# A nanobody against an archaeal DUF2283 protein

A tryptophan, the only one in the target, sits in a loop between two strands of the binding site. Those strands and their neighbors present a mixture of charged, polar and hydrophobic side chains. The target is a DUF2283 domain-containing protein from a Candidatus Bathyarchaeota archaeon, possibly just one domain of it, and the binder is a nanobody. Every complex described here is a model, and every outcome is a prediction drawn from such models rather than a measurement.

Target: MSNLLYIDLGDLLTRIEERYGLPLPRRIVTAKYDKYTGYLIIKFRRRKPMYEDTTWDGLVTIYYGEGGRVVALEVLDISML

Starting nanobody: EVQLVESGGGLVQTGDSLRLSCAASGSTFNIYAWAWFRQAPGKQRELVARVSDSGIIAYADFAKVRFTISRDTAKQTVYLQMSSLRPEDTAVYYCAVIREEKMYWGQGTQVTVSS

Predicted starting complex, target first:
């Protein structure tokens, strides 16, 4: 079975902000999506993360760099959002 | 590539405890997180628990009180300790790891809780 899947990253970021109350950047450096697992990682900056925080349901992890700036976003399965 | 083997499932009675194990082999360098998911017949797969390499743990609401995720980093193994099991916990339990921006899944282990 062919699986035609697209991701509107802007819409996804908005839904995550609303669900978890977290402001997210919109300028994306890279994004990698695995359509078979629903796994998505988005990098907003090329800086190394200094710490991370995971949402209350465990589905989303936010990576922070210097000054508390968001550097990456990790979603275990976007279909669960 | 990472291979995951779950074990510890089986048939138990309501109120019993059970510990699931998941051993990772192959290219286990740079595993960033471990997770347990479950899927009951006719239901969507759902997250049970997650633990990151830095030690951050998150649980689904149904698991917060009765289930504990833990790791043995020397063995590259993650555990799910389940206590006070109920029939609604009946499901196939899947281990997953996140390594180098990719998610890997085990084949699952059946847990059946009888009344």
């Amino acid at each position: 079975m062919s699986n035609l899947l697209y991701i509107d990253l802007g819409d996804l970021l908005t839904r995550i902000e609303e669900r978890y109350g977290l402001p997210l950047p919109r300028r994306i450096v890279t994004a990698k999506y695995d359509k078979y697992t629903g796994y998505l990682i988005i990098k907003f900056r090329r800086r190394k993360p200094m710490y991370e925080d995971t949402t209350w349901d465990g589905l989303v992890t936010i990576y922070y760099g210097e000054g508390g700036r968001v550097v990456a976003l990790e979603v275990l399965d976007i279909s669960m959002l | 590539e990472v291979q995951l083997v779950e074990s510890g499932g089986g048939l138990v009675q309501t109120g019993d405890s059970l510990r699931l194990s998941c051993a990772a082999s192959g290219s286990t360098f740079n595993i960033y997180a471990w997770a347990w998911f479950r899927q009951a017949p006719g239901k969507q797969r759902e997250l049970v628990a997650r633990v990151s390499d830095s030690g951050i743990i998150a649980y689904a609401d149904f698991a917060k009180v009765r289930f504990t995720i833990s790791r043995d980093t020397a063995k590259q193994t993650v555990y799910l300790q389940m206590s006070s099991l109920r029939p609604e916990d009946t499901a196939v339990y899947y281990c997953a790891v996140i390594r180098e921006e990719k998610m890997y899944w085990g084949q699952g282990t059946q847990v059946t809780v009888s009344s």

Residues are numbered sequentially along each chain, not by an antibody scheme. All mutations are in the binder, and each trial is compared with the running best, initially the starting design.

## The rim of the site and CDR3

Trial 1 combines Phe29→Ser, Ala58→Gly and Glu100→Asn, for a predicted loss. Binder Phe29 and Glu100 have no steady target contact, and Ala58 only grazes target Thr54, Thr55 and Gly58. The variant has no reliable pose, and the loss cannot be assigned to any one mutation.

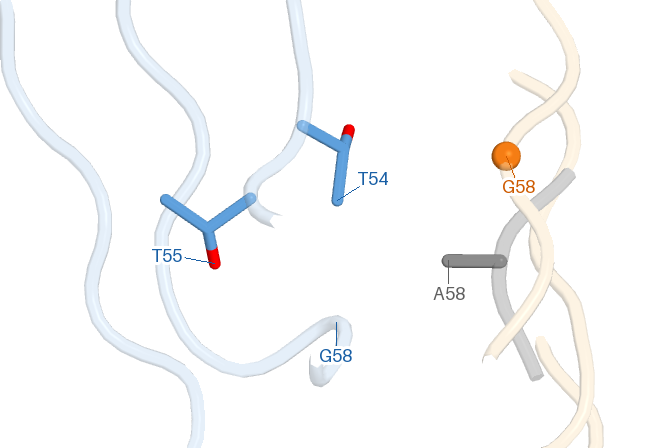
Ala58→Gly near target Thr54, Thr55 and Gly58, with the old side chain gray, the new one orange and target residues blue. Only one of the repeated predictions is pictured each time, with dashes for its possible hydrogen bonds; only those that persist from model to model count as bonds in the text.

In trial 2, Lys102→Asn in CDR3 is expected to hurt. The lysine brushes target Asp34 and Tyr39, while the asparagine variant cannot be placed with confidence. A positive charge near Asp34 may be useful even without a salt bridge.

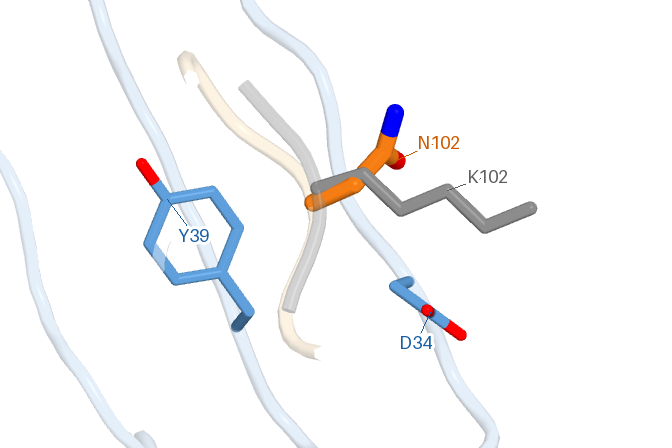
Lys102→Asn, laid onto the earlier pose, with target Asp34 and Tyr39.

With Ile98→His in trial 3, predicted affinity is far lower. The isoleucine packs against target Tyr39, Glu74 and Leu76, and no dependable pose survives its replacement. A flat, polar ring probably fits poorly in a space that suits a compact, branched side chain.

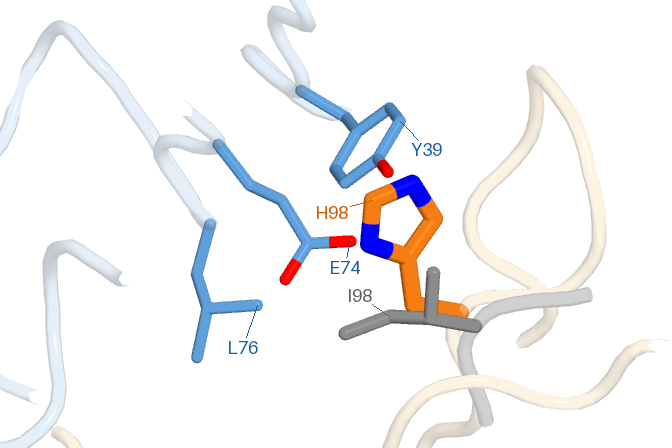
Ile98→His, laid onto the earlier pose, with target Tyr39, Glu74 and Leu76.

Trial 4, Glu101→Asp, brings a large predicted loss. The glutamate forms salt bridges with target Lys32 and Lys43 and lies against Ile41; the variant's pose is uncertain. Aspartate keeps the charge but is one methylene shorter, which suggests that reach matters here too.

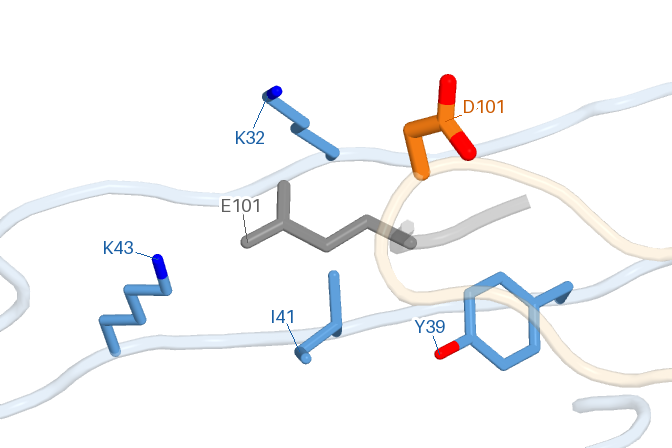
Glu101→Asp, laid onto the earlier pose, with target Lys32, Tyr39, Ile41 and Lys43.

## CDR2 along the strand and the tryptophan loop

Computed binding goes down sharply with Ser54→Asp in trial 5. The serine hydrogen-bonds to target Glu52, whereas the variant finds no clear pose. Putting a carboxylate beside another would be expected to replace that bond with repulsion.

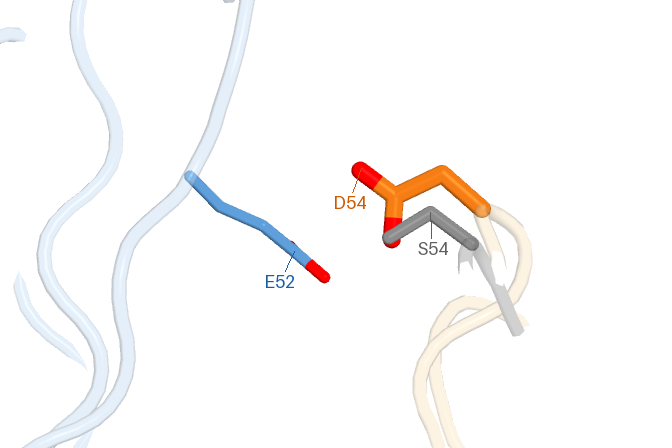
Ser54→Asp beside target Glu52.

Trial 6 makes Tyr59→Trp, and predicted affinity is lower. The tyrosine has only a glancing contact with target Trp56, and the model cannot settle the variant on the target. The larger ring may be hard to accommodate, but the contacts offer no firm explanation.

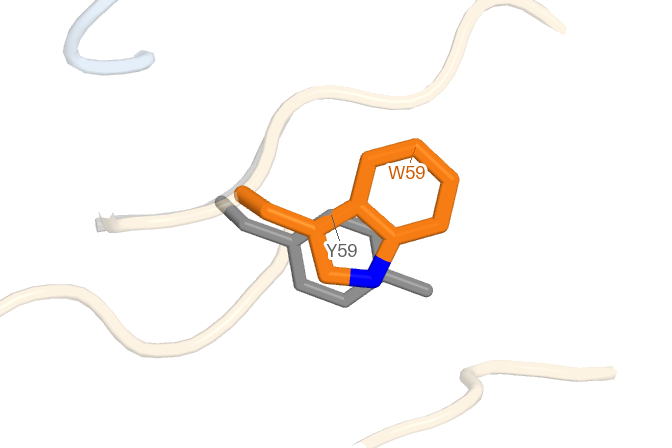
Tyr59→Trp, with no target residue close enough to be drawn.

Ser54→Pro, in trial 7, is expected to hurt badly, and it leaves the pose unresolved. Proline has no hydroxyl to offer target Glu52. It also lacks a backbone NH and restricts the chain, so it may distort CDR2.

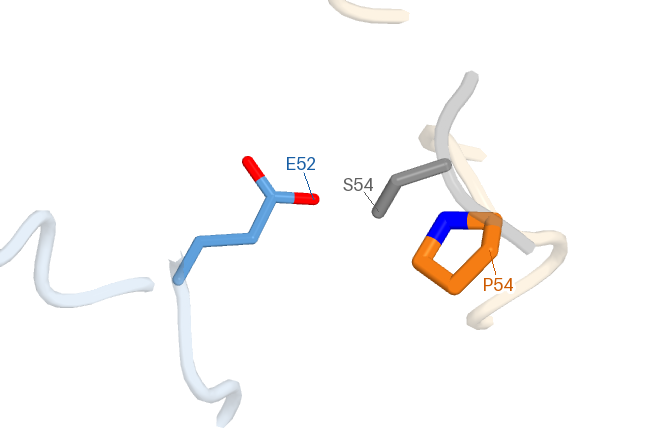
Ser54→Pro beside target Glu52.

Trial 8 joins Arg50→Lys, Ile56→Asp and Glu101→Arg, and the result is a large predicted loss. Binder Arg50 hydrogen-bonds to target Thr54 and Thr61, pairs with Glu74 and rests on Leu76, while binder Ile56 packs against target Glu52. The variant has no trustworthy pose. The new Asp56 could be repelled by target Glu52, and Arg101 by target Lys32 and Lys43, but the effects cannot be separated.

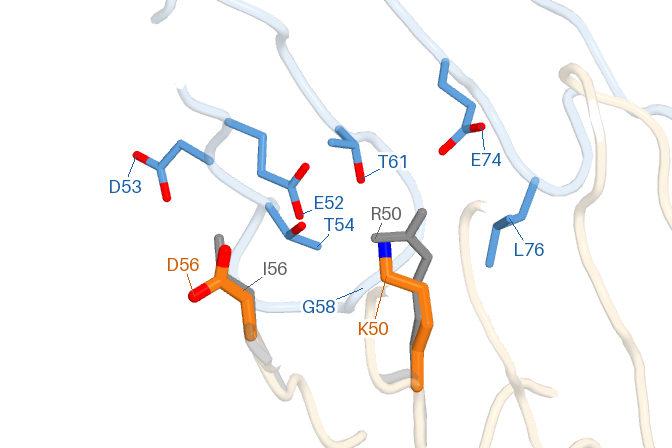
Arg50→Lys and Ile56→Asp, laid onto the earlier pose, with target Glu52, Asp53, Thr54, Gly58, Thr61, Glu74 and Leu76.

In trial 9, Ser54→Gly makes computed binding go down, though less than aspartate or proline does. Again no pose is reliable. Glycine adds neither charge nor bulk, so the loss plausibly reflects the missing hydroxyl next to target Glu52, or a looser loop.

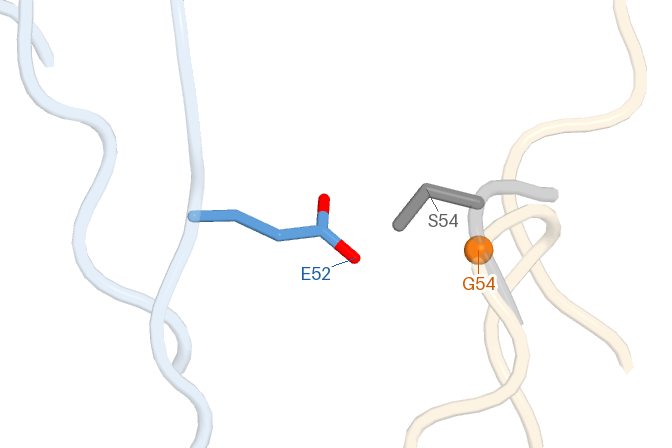
Ser54→Gly beside target Glu52.

## CDR1 and the center of the interface

Trial 10, Tyr32→His, gives a predicted gain and becomes the running best. The tyrosine has no persistent target contact, while the histidine just reaches target Glu74. A smaller ring able to donate a hydrogen bond may suit this acidic neighbor, although so light a contact is only a partial explanation.

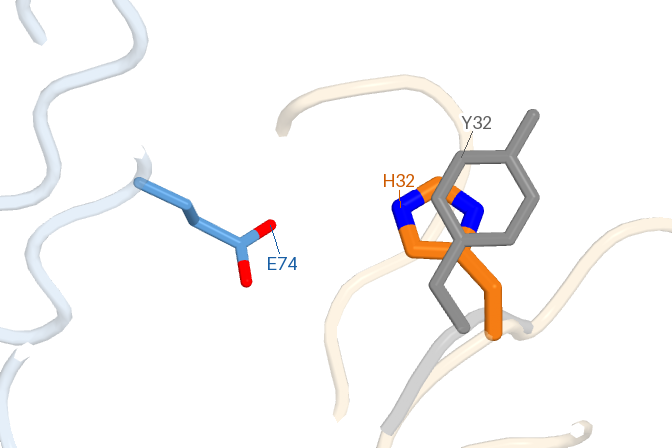
Tyr32→His near target Glu74.

Ala58→Gly, alone in trial 11, is expected to help and is carried forward. The alanine skims target Thr54, Thr55 and Gly58; the glycine skims target Thr55 through Gly58. The telling changes are nearby. Binder Tyr59 gains a backbone-to-backbone hydrogen bond with target Trp56, binder Arg50 packs against target Gly58, and binder Leu47 reaches target Met80.

Removing the methyl group apparently lets the two backbones draw together. The loss in trial 1 therefore probably arose from the accompanying mutations, though the background also differed at binder position 32.

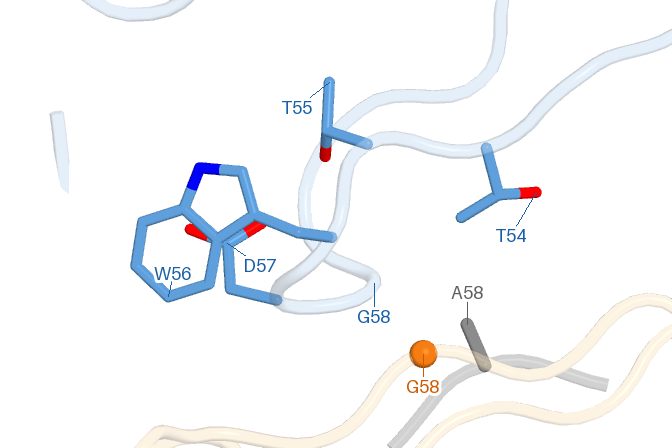
Ala58→Gly along target Thr54, Thr55, Trp56, Asp57 and Gly58.

Trial 12 brings together Ile56→Asn, Tyr59→Val and Ile98→Val. Predicted affinity is higher, and all three are kept. At binder position 56, packing against target Glu52 and Thr54 gives way to a hydrogen bond with the Glu52 backbone. Binder Val59 retains the backbone bond to target Trp56, and Val98 stays on target Tyr39 but no longer packs against Leu76.

Elsewhere, binder Lys64 gains a hydrogen bond to the backbone of target Trp56, while binder Arg50 loses its bond to target Thr54. A neutral amide seems apt beside an exposed strand, but the gain belongs to the set as a whole.

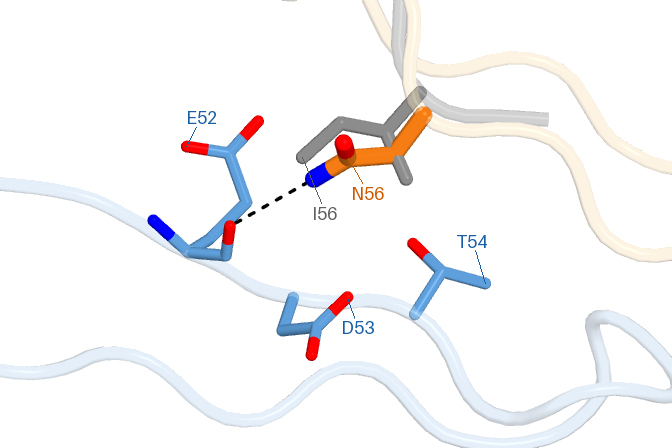
Ile56→Asn beside target Glu52, Asp53 and Thr54.

With Arg50→Lys alone in trial 13, computed binding goes up, making this the running best. Like the arginine, the lysine packs against target Thr54, Gly58 and Leu76 and hydrogen-bonds to Thr61. It gives up the salt bridge with target Glu74 and gains a hydrogen bond to the backbone of target Gly58. The smaller charged tip may fit better among these polar groups. The result also points toward the other mutations as the likelier trouble in trial 8.

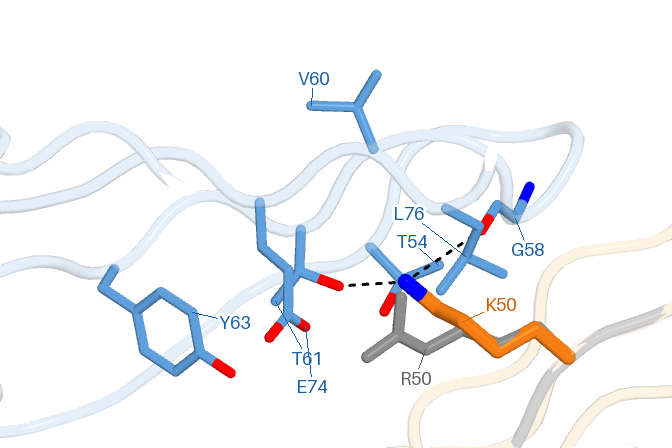
Arg50→Lys among target Thr54, Gly58, Val60, Thr61, Tyr63, Glu74 and Leu76.

## The tryptophan loop and the flanking patches

Trial 14 tries Gly58→Tyr, a predicted loss. Where glycine only brushes the loop, tyrosine packs against target Asp57 and Gly58 and hydrogen-bonds to the Asp57 backbone. However, binder His32 loses a hydrogen bond it has by now formed with target Tyr63, binder Leu47 leaves target Met80, and binder Lys50 leaves target Thr54. The ring seems to win local contacts by shifting the wider interface.

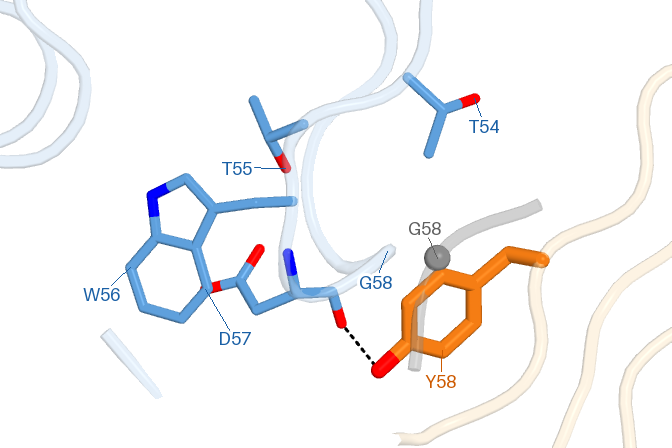
Gly58→Tyr along target Thr54, Thr55, Trp56, Asp57 and Gly58.

After Val98→Leu in trial 15, predicted affinity is much lower. The valine rests on target Tyr39, and the leucine variant has no convincing pose. Hydrophobicity is evidently not enough. Isoleucine and valine, both accommodated here, branch at the beta carbon; leucine and histidine carry their bulk farther out, where it may not fit.

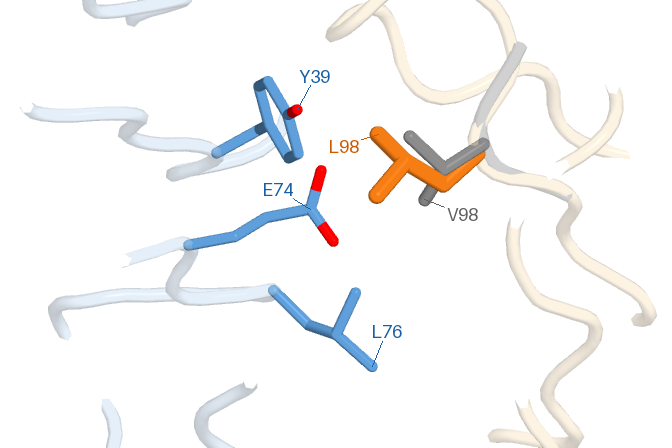
Val98→Leu, laid onto the earlier pose, with target Tyr39, Glu74 and Leu76.

Val59→Leu in trial 16 leaves computed binding about the same and is not adopted. The hydrogen bond to target Trp56 persists, although binder Leu47 loses its packing against target Met80. That bond joins two backbones, which may explain why the side chain can vary.

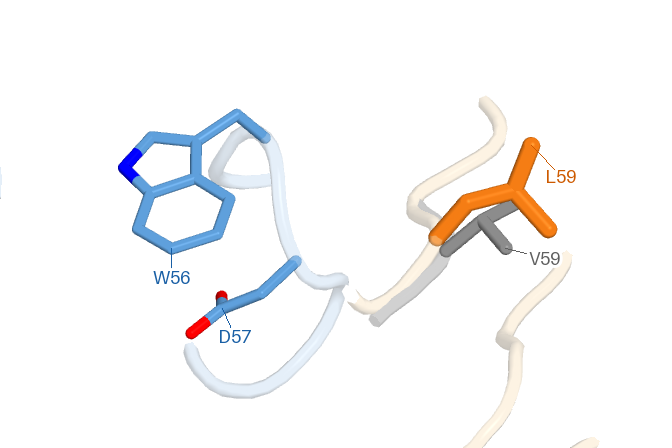
Val59→Leu near target Trp56 and Asp57.

Trial 17, Glu101→Met, is expected to hurt greatly. In the running best, the glutamate has a backbone hydrogen bond to target Lys32, a salt bridge with Lys43 and packing against Ile41. Methionine preserves only the packing. Taken with the aspartate result, this implies that the position needs both length and negative charge.

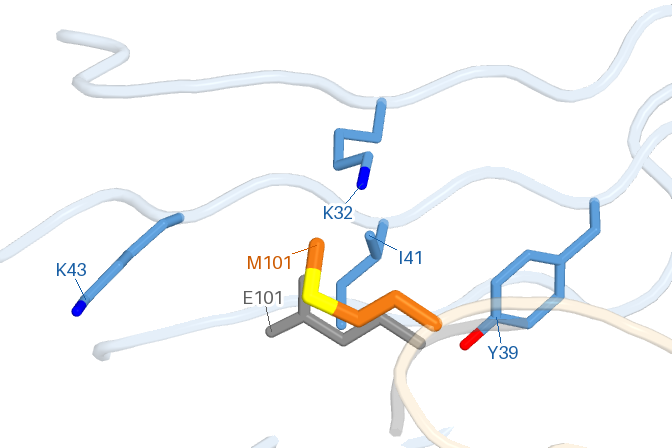
Glu101→Met with target Lys32, Tyr39, Ile41 and Lys43.

Ser54→Glu, in trial 18, produces a large predicted loss. The serine by now only lightly touches target Glu52, but the glutamate packs against it and brings like charges close together. Binder Glu101 gains a salt bridge with target Lys32, apparently too little to offset the likely repulsion. Even a position that makes little contact can be sensitive to charge.

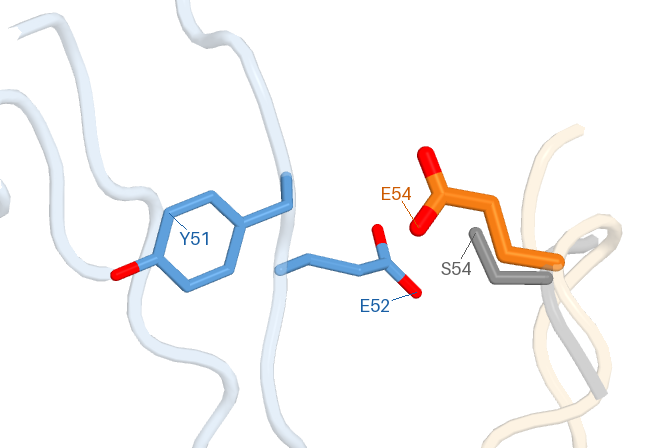
Ser54→Glu near target Tyr51 and Glu52.

In trial 19, Val59→Lys makes no appreciable difference to predicted affinity, so valine stays. The backbone bond to target Trp56 holds, while binder Asp61 stops packing against that tryptophan. This position seems to accept a flexible, charged side chain about as readily as an aliphatic one.

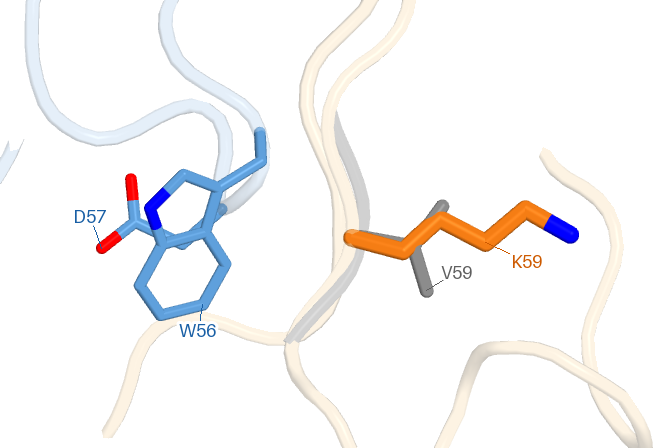
Val59→Lys near target Trp56 and Asp57.

## The whole interface

The best design overall is the one from trial 13, carrying Tyr32→His, Arg50→Lys, Ile56→Asn, Ala58→Gly, Tyr59→Val and Ile98→Val. Its predicted affinity is far higher than that of the start, and its interface is modeled with confidence.

Final nanobody: EVQLVESGGGLVQTGDSLRLSCAASGSTFNIHAWAWFRQAPGKQRELVAKVSDSGNIGVADFAKVRFTISRDTAKQTVYLQMSSLRPEDTAVYYCAVVREEKMYWGQGTQVTVSS

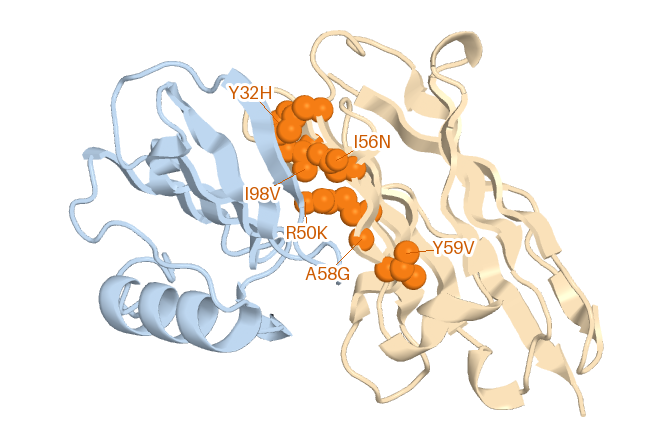
The final complex, with the target pale blue, the binder pale orange and the side chains that differ from the start as orange spheres.

At the tryptophan loop, the predictions favor a close backbone approach. Binder position 58 does best as glycine, and position 59 bonds to target Trp56 through its main chain, accepting valine, leucine or lysine. Binder Asp61 and Lys64 also engage that tryptophan. In the center, lysine is preferred at binder position 50, bonding to target Thr61 and the Gly58 backbone, and histidine at 32, bonding to target Tyr63 and Glu74.

Around target Glu52, the models favor neutral polar side chains: binder Ser52, Ser54 and Asn56, the last tested only alongside other mutations. In CDR3 they favor a beta-branched hydrophobic residue at 98 against target Tyr39, and glutamate at 101 for target Lys32, Ile41 and Lys43. Binder Phe37, Leu47 and Met103 cover target Leu76, and binder Arg45 pairs with target Asp77, though no trial varies these residues.

The predictions argue against acids, proline or glycine at binder position 54, a bulky ring at 58, tryptophan at 59, and leucine or histidine at 98. They also discourage replacing Lys102 with asparagine, and either shortening Glu101 or removing its charge.